A lysine on one of the target's strands stands out in this binding site, offering both a charged tip for a salt bridge and a long carbon stem for packing. The target is an HTH arsR-type domain-containing protein from Actinomycetes, possibly just one domain of it, and the binder is a nanobody. All structures and binding outcomes here are computed predictions, not measurements.

Target sequence: MQFQSPEEYKVEVFRALGDPIRLDIMSRMIHSEEVACTDLERILPVSKSTISYHIKVLSGAGLVHVRKEGRNYFYRARRDIIDEHLPGLQDLIDAPR

Starting nanobody: QVQLQESGGGLVQAGGSLRLSCAASGSSSTMFLTGWYRQAPGKQRELLASIDLGGYTEYADSVKDRFTISRDNAKNTVYLQINSLKPEDTAVYYCNSMVFLGSGGFQDYWGQGTQVTVSS

The two are predicted to dock like this:
Amino acid sequence: MQFQSPEEYKVEVFRALGDPIRLDIMSRMIHSEEVACTDLERILPVSKSTISYHIKVLSGAGLVHVRKEGRNYFYRARRDIIDEHLPGLQDLIDAPR
Amino acid sequence: QVQLQESGGGLVQAGGSLRLSCAASGSSSTMFLTGWYRQAPGKQRELLASIDLGGYTEYADSVKDRFTISRDNAKNTVYLQINSLKPEDTAVYYCNSMVFLGSGGFQDYWGQGTQVTVSS
Repeated sequence: MQFQSPEEYKVEVFRALGDPIRLDIMSRMIHSEEVACTDLERILPVSKSTISYHIKVLSGAGLVHVRKEGRNYFYRARRDIIDEHLPGLQDLIDAPR
Repeated sequence: QVQLQESGGGLVQAGGSLRLSCAASGSSSTMFLTGWYRQAPGKQRELLASIDLGGYTEYADSVKDRFTISRDNAKNTVYLQINSLKPEDTAVYYCNSMVFLGSGGFQDYWGQGTQVTVSS
């Protein structure tokens, strides 16, 4: 996707967040500065390959940044992108039930 | 099976430019986090630039004003534009990518390398 209008980007973000596991992942990243790949594998009730798929979807929508440190991978919310293009989204994701 | 293929290296005069390519084979493979490295003889391999699936880039300070990493998702290819080349840039350039394989999850791959030689 080389070109995106602001409206097309918002649609992609909502599609990426339209899943309970991906919302849980984003909430954890917002509450922590980073989330280790291995921590998600222990915590989430789905397979490692399913987690990998969810991370790919979030990253493709520009919501997640990956940092590599040696052999370890860490995920971070792209707060810069979210704050610039989707103001209020972090508060919505983080809202109490 | 996924393979990473680098291309675009060669001999170039100082001040010149090259565009290196790293292409992933396999119809269902997605390059998730891709980095360009280089290694001169007798030196340690160094990270130059990286790009993730969402297009977020990072650069080593030594190259950030001369090198540009980019991706073309339709071609499943990551590029490194290397400008204003100096003899000190002579090295083998390697691509590394964390590749998504669908049900196989993420796997880490290295290319074979492409030689860049800069003459004075």

Numbering runs sequentially along each chain, with no antibody scheme. Changes are always in the binder, and target residues are marked as such.

The site spans a helical stretch (target S49 to G60) and neighboring strands, which carry target H65, V66, Y73, Y75 and the lysine, K68. Each trial modifies the best design so far and is compared with it.

## Trial 1

Problem: How does E58Y/S103A, in CDR2 and CDR3, affect the starting design?

Solution: It is expected to reduce affinity and is dropped. Binder E58 originally grazes target H65, and binder S103 grazes target S49. The variant has no reliable pose, so neither new contacts nor the responsible change can be identified.

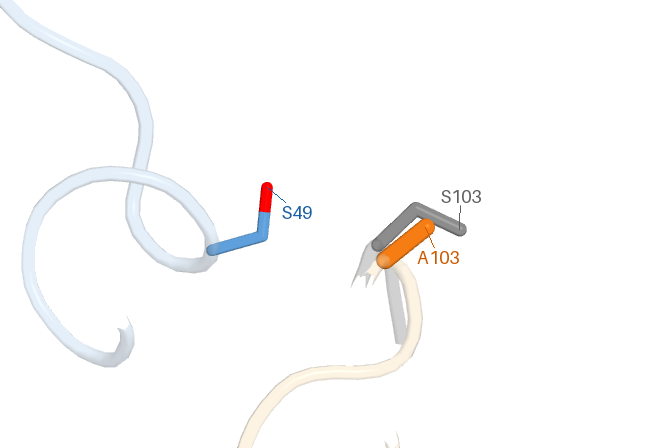
S103A is shown near target S49, with the old side chain gray, the new one orange and target residues blue. These views use one predicted model apiece and draw its polar contacts as dashes; only those that persist from model to model count as bonds in the text.

## Trial 2

Problem: What follows from G54Q/D108Q, in CDR2 and CDR3?

Solution: The variant is far less likely to bind, by the model, and cannot be placed confidently. Binder G54 lies lightly against target S59, where glutamine may not fit. Binder D108 forms a salt bridge with target K68, which neutral glutamine cannot do. Either change could be responsible, and both are discarded.

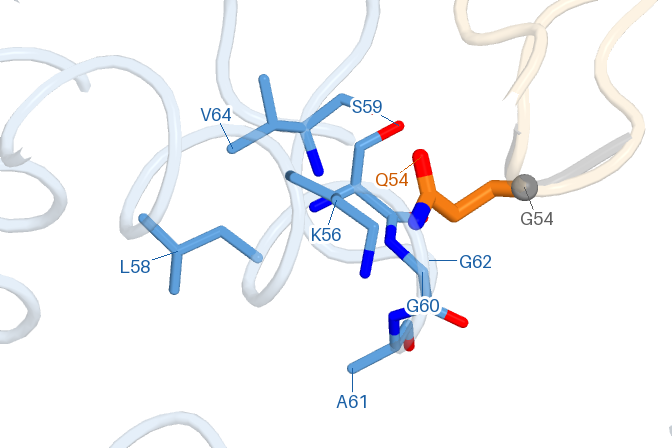
G54Q is laid onto the earlier design's pose, near target S59, G60 and V64.

## Trial 3

Problem: What does N96Y do in CDR3?

Solution: It gives a poorer predicted binder, so asparagine stays. Binder N96 hydrogen-bonds to target K68, and a large ring may disrupt that arrangement. With no dependable pose for the variant, this remains a guess.

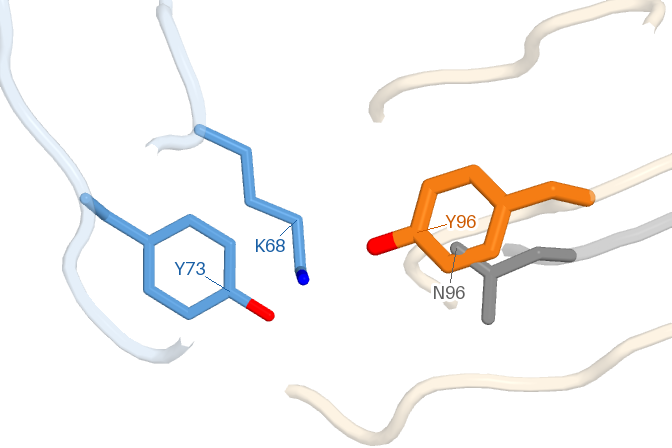
N96Y is shown with target K68 and Y73.

## Trial 4

Problem: How does the CDR3 change M98A fare?

Solution: It is expected to enhance affinity and is carried forward. Methionine and alanine both pack against target Y73, so the contacts alone do not explain the gain. A methyl group may let the loop settle beside the ring more easily than a long, flexible chain does.

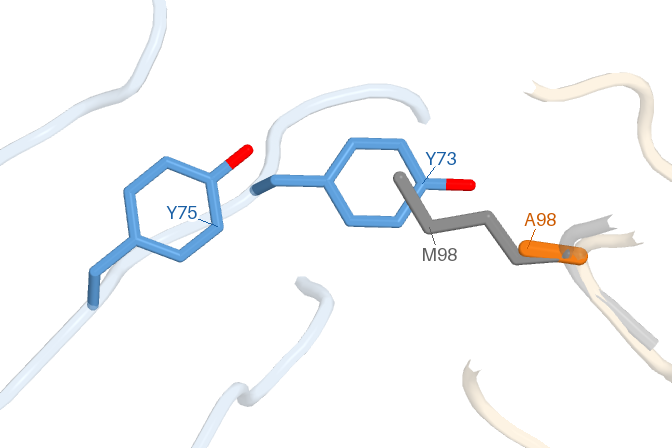
M98A is shown with target Y73 and Y75.

## Trial 5

Problem: What is the effect of Y56F in CDR2?

Solution: Predicted affinity is about the same, and tyrosine is retained. Both rings rest against target H65 and R78, suggesting that the hydroxyl contributes little. A new hydrogen bond from binder E58 to target H65 brings no clear benefit.

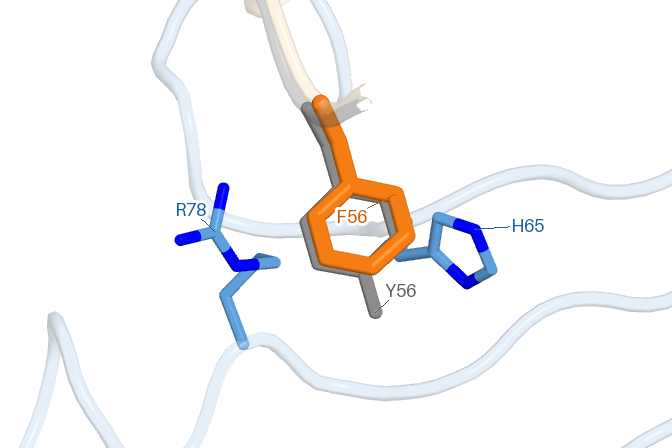
Y56F is shown with target H65 and R78.

## Trial 6

Problem: What happens with F32I in CDR1?

Solution: The result is a better predicted binder, and I32 joins A98 in the best design so far. Phenylalanine touches target I55, K56, S59 and V66, while isoleucine keeps only K56 and V66. Binder L33 loses target Y73, but binder F106 gains packing on target I55, Y73 and Y75. The smaller side chain may make room for the CDR3 ring to reach this hydrophobic patch.

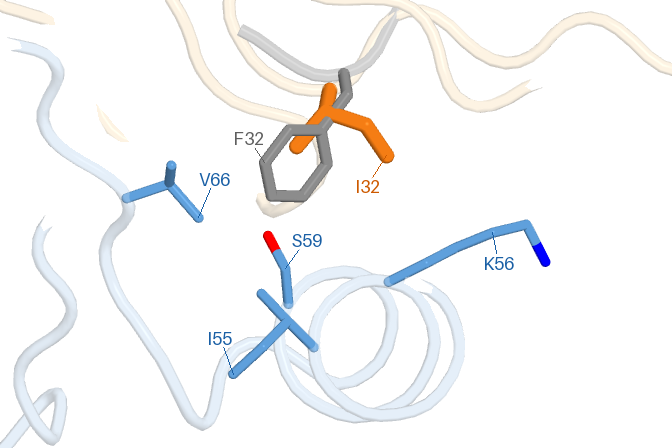
F32I is shown with target I55, K56, S59 and V66.

## Trial 7

Problem: How does Y56P in CDR2 compare?

Solution: It is expected to reduce affinity greatly and is rejected. Proline still touches target R78 but loses the tyrosine's packing on target H65. Binder L33 also loses target R67 and binder L53 loses target K56, although binder D108 gains packing on target K68. Proline lacks a broad aromatic face, and its constrained backbone may distort the loop.

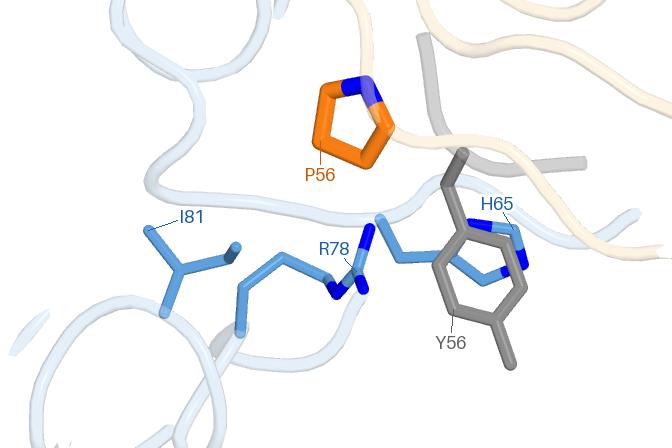
Y56P is shown with target H65, R78 and I81.

## Trial 8

Problem: What comes of G104Y/D108E, both in CDR3?

Solution: The variant is more likely to bind, by the model, and both changes are kept. Binder position 104 only brushes target S49, before and after. Binder E108 preserves the salt bridge with target K68 and also packs against it, plausibly through its extra methylene. This trial alone cannot divide the credit.

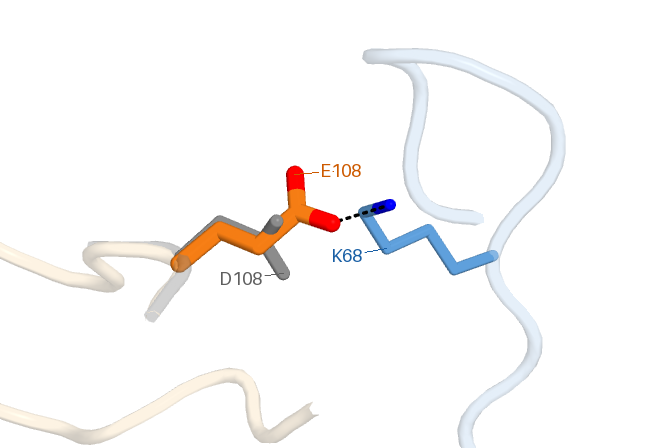
D108E is shown with target K68.

## Trial 9

Problem: How does L33D/L53Y, in CDR1 and CDR2, perform?

Solution: It is a poorer predicted binder, so both leucines stay. Binder L33 packs along target V66, R67 and K68, whereas aspartate packs only on V66 and hydrogen-bonds to the K68 backbone. At binder position 53, tyrosine keeps leucine's contacts with target K56, S59 and G60.

Added hydrogen bonds, from binder Y56 to target R76 and binder N96 to target K68, do not rescue the design. Placing a charge where leucine packed may be costly, but the tyrosine could also contribute.

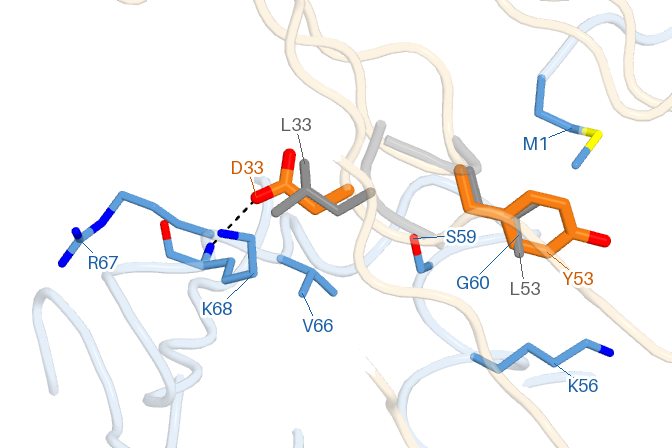
L33D/L53Y is shown with target K56, S59, G60, V66, R67 and K68.

## Trial 10

Problem: What does Y56F do now that the binder carries I32, Y104 and E108?

Solution: Expected affinity hardly moves, and the change is not adopted. Phenylalanine again matches tyrosine's packing on target H65 and R78, supporting the idea that the ring does the work.

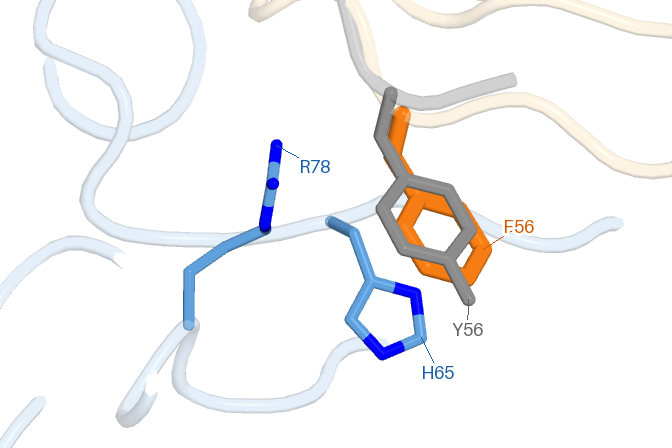
Y56F is shown beside target H65 and R78.

## Trial 11

Problem: What is the effect of I32L in CDR1?

Solution: The variant is about as likely to bind, by the model, and isoleucine stays. Leucine keeps target V66 and trades target K56 for I55. Binder F106 exchanges target Y73 for K56, binder L33 picks up target Y73, and binder N96 hydrogen-bonds to target K68. The site seems to accommodate either medium-sized aliphatic shape by redistributing contacts.

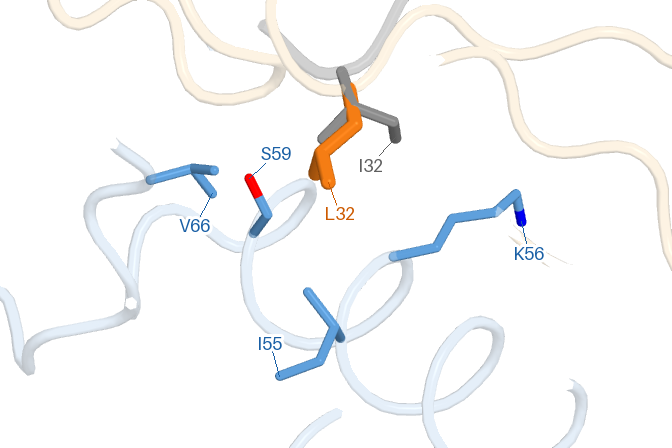
I32L is shown with target I55, K56, S59 and V66.

## Trial 12

Problem: How does Y56F/G102P, in CDR2 and CDR3, fare?

Solution: It is a comparable predicted binder and is not taken forward. Binder F56 maintains packing on target H65 and R78. Binder G102 skims target S49, while proline makes no persistent target contact, so that light touch appears dispensable.

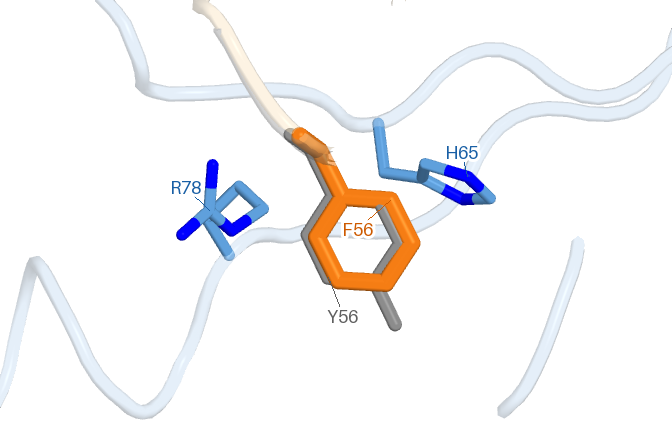
Y56F is drawn with target H65 and R78.

## Trial 13

Problem: What follows from Y56R in CDR2?

Solution: A much poorer predicted binder results, and tyrosine remains. Arginine keeps the contact with target H65 but loses target R78, perhaps through repulsion between like charges. Taken with the proline and phenylalanine results, this suggests a need for an uncharged ring that spans both target residues.

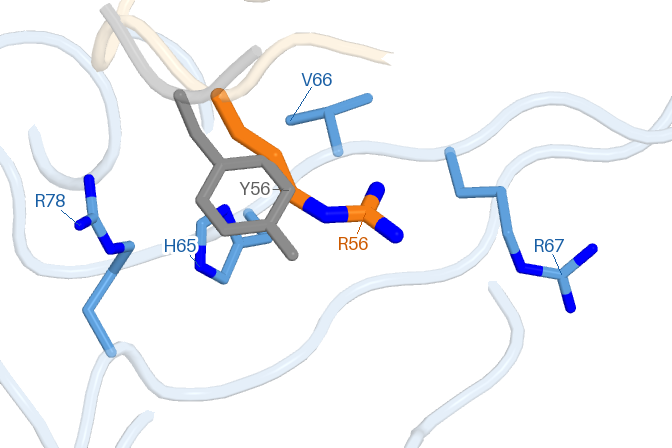
Y56R is shown with target H65, V66, R67 and R78.

## Trial 14

Problem: What happens with Y56F/Y104G, in CDR2 and CDR3?

Solution: Predicted affinity is essentially unchanged, so the best design so far stands. Binder F56 packs on target H65 and R78 as tyrosine does. Binder G104 replaces a glancing contact with a backbone hydrogen bond to target S49. Since Y56F alone is neutral, Y104 appears unnecessary, which points to D108E as the likely source of the gain in trial 8.

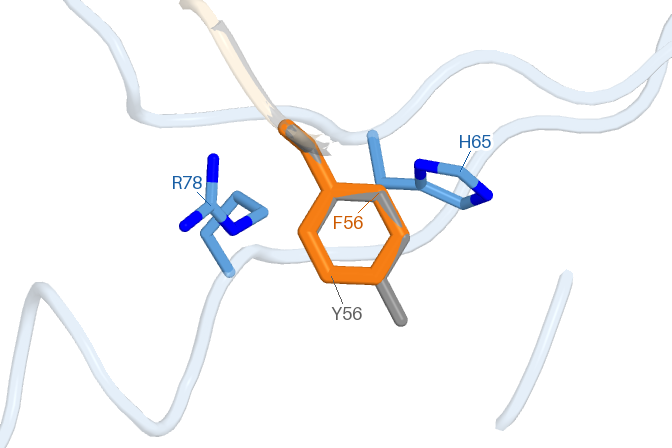
Y56F is shown next to target H65 and R78.

## Trial 15

Problem: What does L53S do in CDR2?

Solution: It is expected to reduce affinity and is set aside. Leucine covers target K56, S59 and G60, while serine only hydrogen-bonds to target S59. That polar bond apparently cannot replace nonpolar packing across the helix surface.

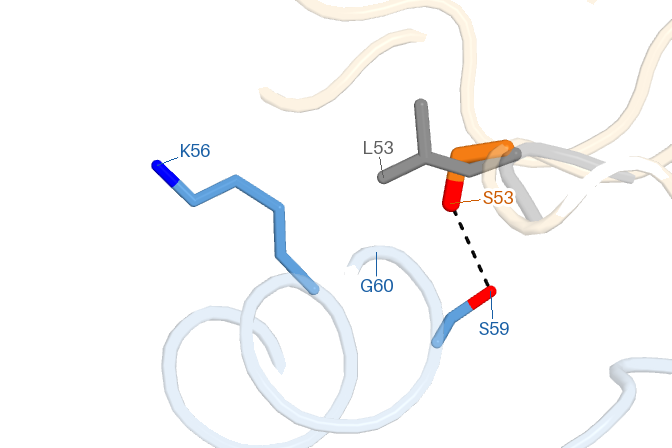
L53S is shown with target K56, S59 and G60.

## Trial 16

Problem: How does L53T/S103H, in CDR2 and CDR3, compare?

Solution: By the model, it is much less likely to bind, and neither change is kept. Threonine retains target S59 and G60 but loses leucine's reach to target K56. Binder D52 also loses its hydrogen bond to the backbone of target V66. Binder position 103 keeps its backbone hydrogen bond to target S49. The contacts suggest weakened CDR2 anchoring, though histidine cannot be ruled out as a cause.

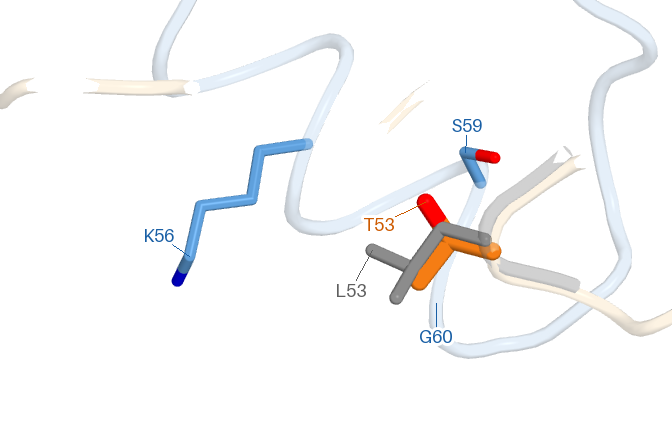
L53T is shown with target K56, S59 and G60.

## Trial 17

Problem: What comes of I32W in CDR1?

Solution: It makes a poorer predicted binder, so isoleucine is retained. Tryptophan keeps target V66, gives up target K56, reaches target I55, Y73 and Y75, and hydrogen-bonds to target S59. Binder F106 shifts from target Y73 to K56, and binder L33 from target R67 to Y73.

Leucine causes some of the same shifts without penalty, so bulk is the likelier problem. Both aromatics tried here do worse than isoleucine despite touching more of the target.

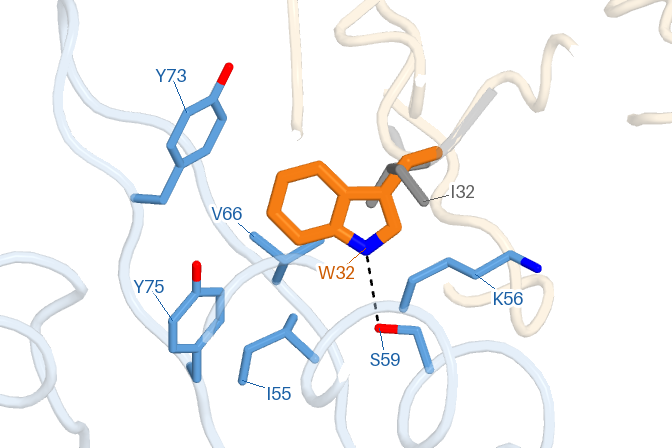
I32W is shown with target I55, S59, V66, Y73 and Y75.

## The resulting design

The best design overall carries F32I/M98A/G104Y/D108E. It is a far better predicted binder than the start, with moderate confidence in its modelled interface.

Final nanobody: QVQLQESGGGLVQAGGSLRLSCAASGSSSTMILTGWYRQAPGKQRELLASIDLGGYTEYADSVKDRFTISRDNAKNTVYLQINSLKPEDTAVYYCNSAVFLGSYGFQEYWGQGTQVTVSS

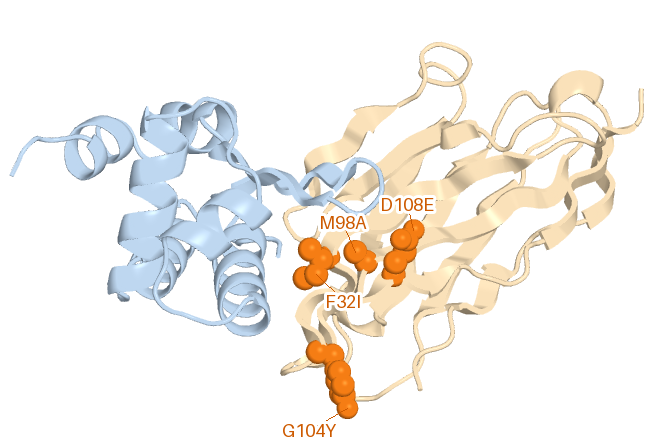
The final complex is shown with the target pale blue, the binder pale orange and the side chains that differ from the start as orange spheres.

## What this target wants

The predictions favor compact hydrophobic packing where the target's helix meets its strands. Binder position 32 suits isoleucine or leucine against target V66, and position 98 suits alanine over methionine beside target Y73. Binder F106 covers target I55, Y73 and Y75, while binder T30 and F100 lie on the helix, though these three positions are never varied.

In CDR2, the model favors leucine at 53 across target K56, S59 and G60, and tyrosine or phenylalanine at 56 against target H65 and R78. Around target K68, it favors keeping binder N96 and, by inference, glutamate at 108. Binder L33 and G54 are sensible to retain, although the evidence comes only from paired changes. Binder positions 102 and 104 appear tolerant.

The predictions argue against aromatic bulk at binder position 32, tyrosine at 96, proline or arginine at 56, and small polar residues at 53. They also give little support to trading well-fitted packing for extra hydrogen bonds.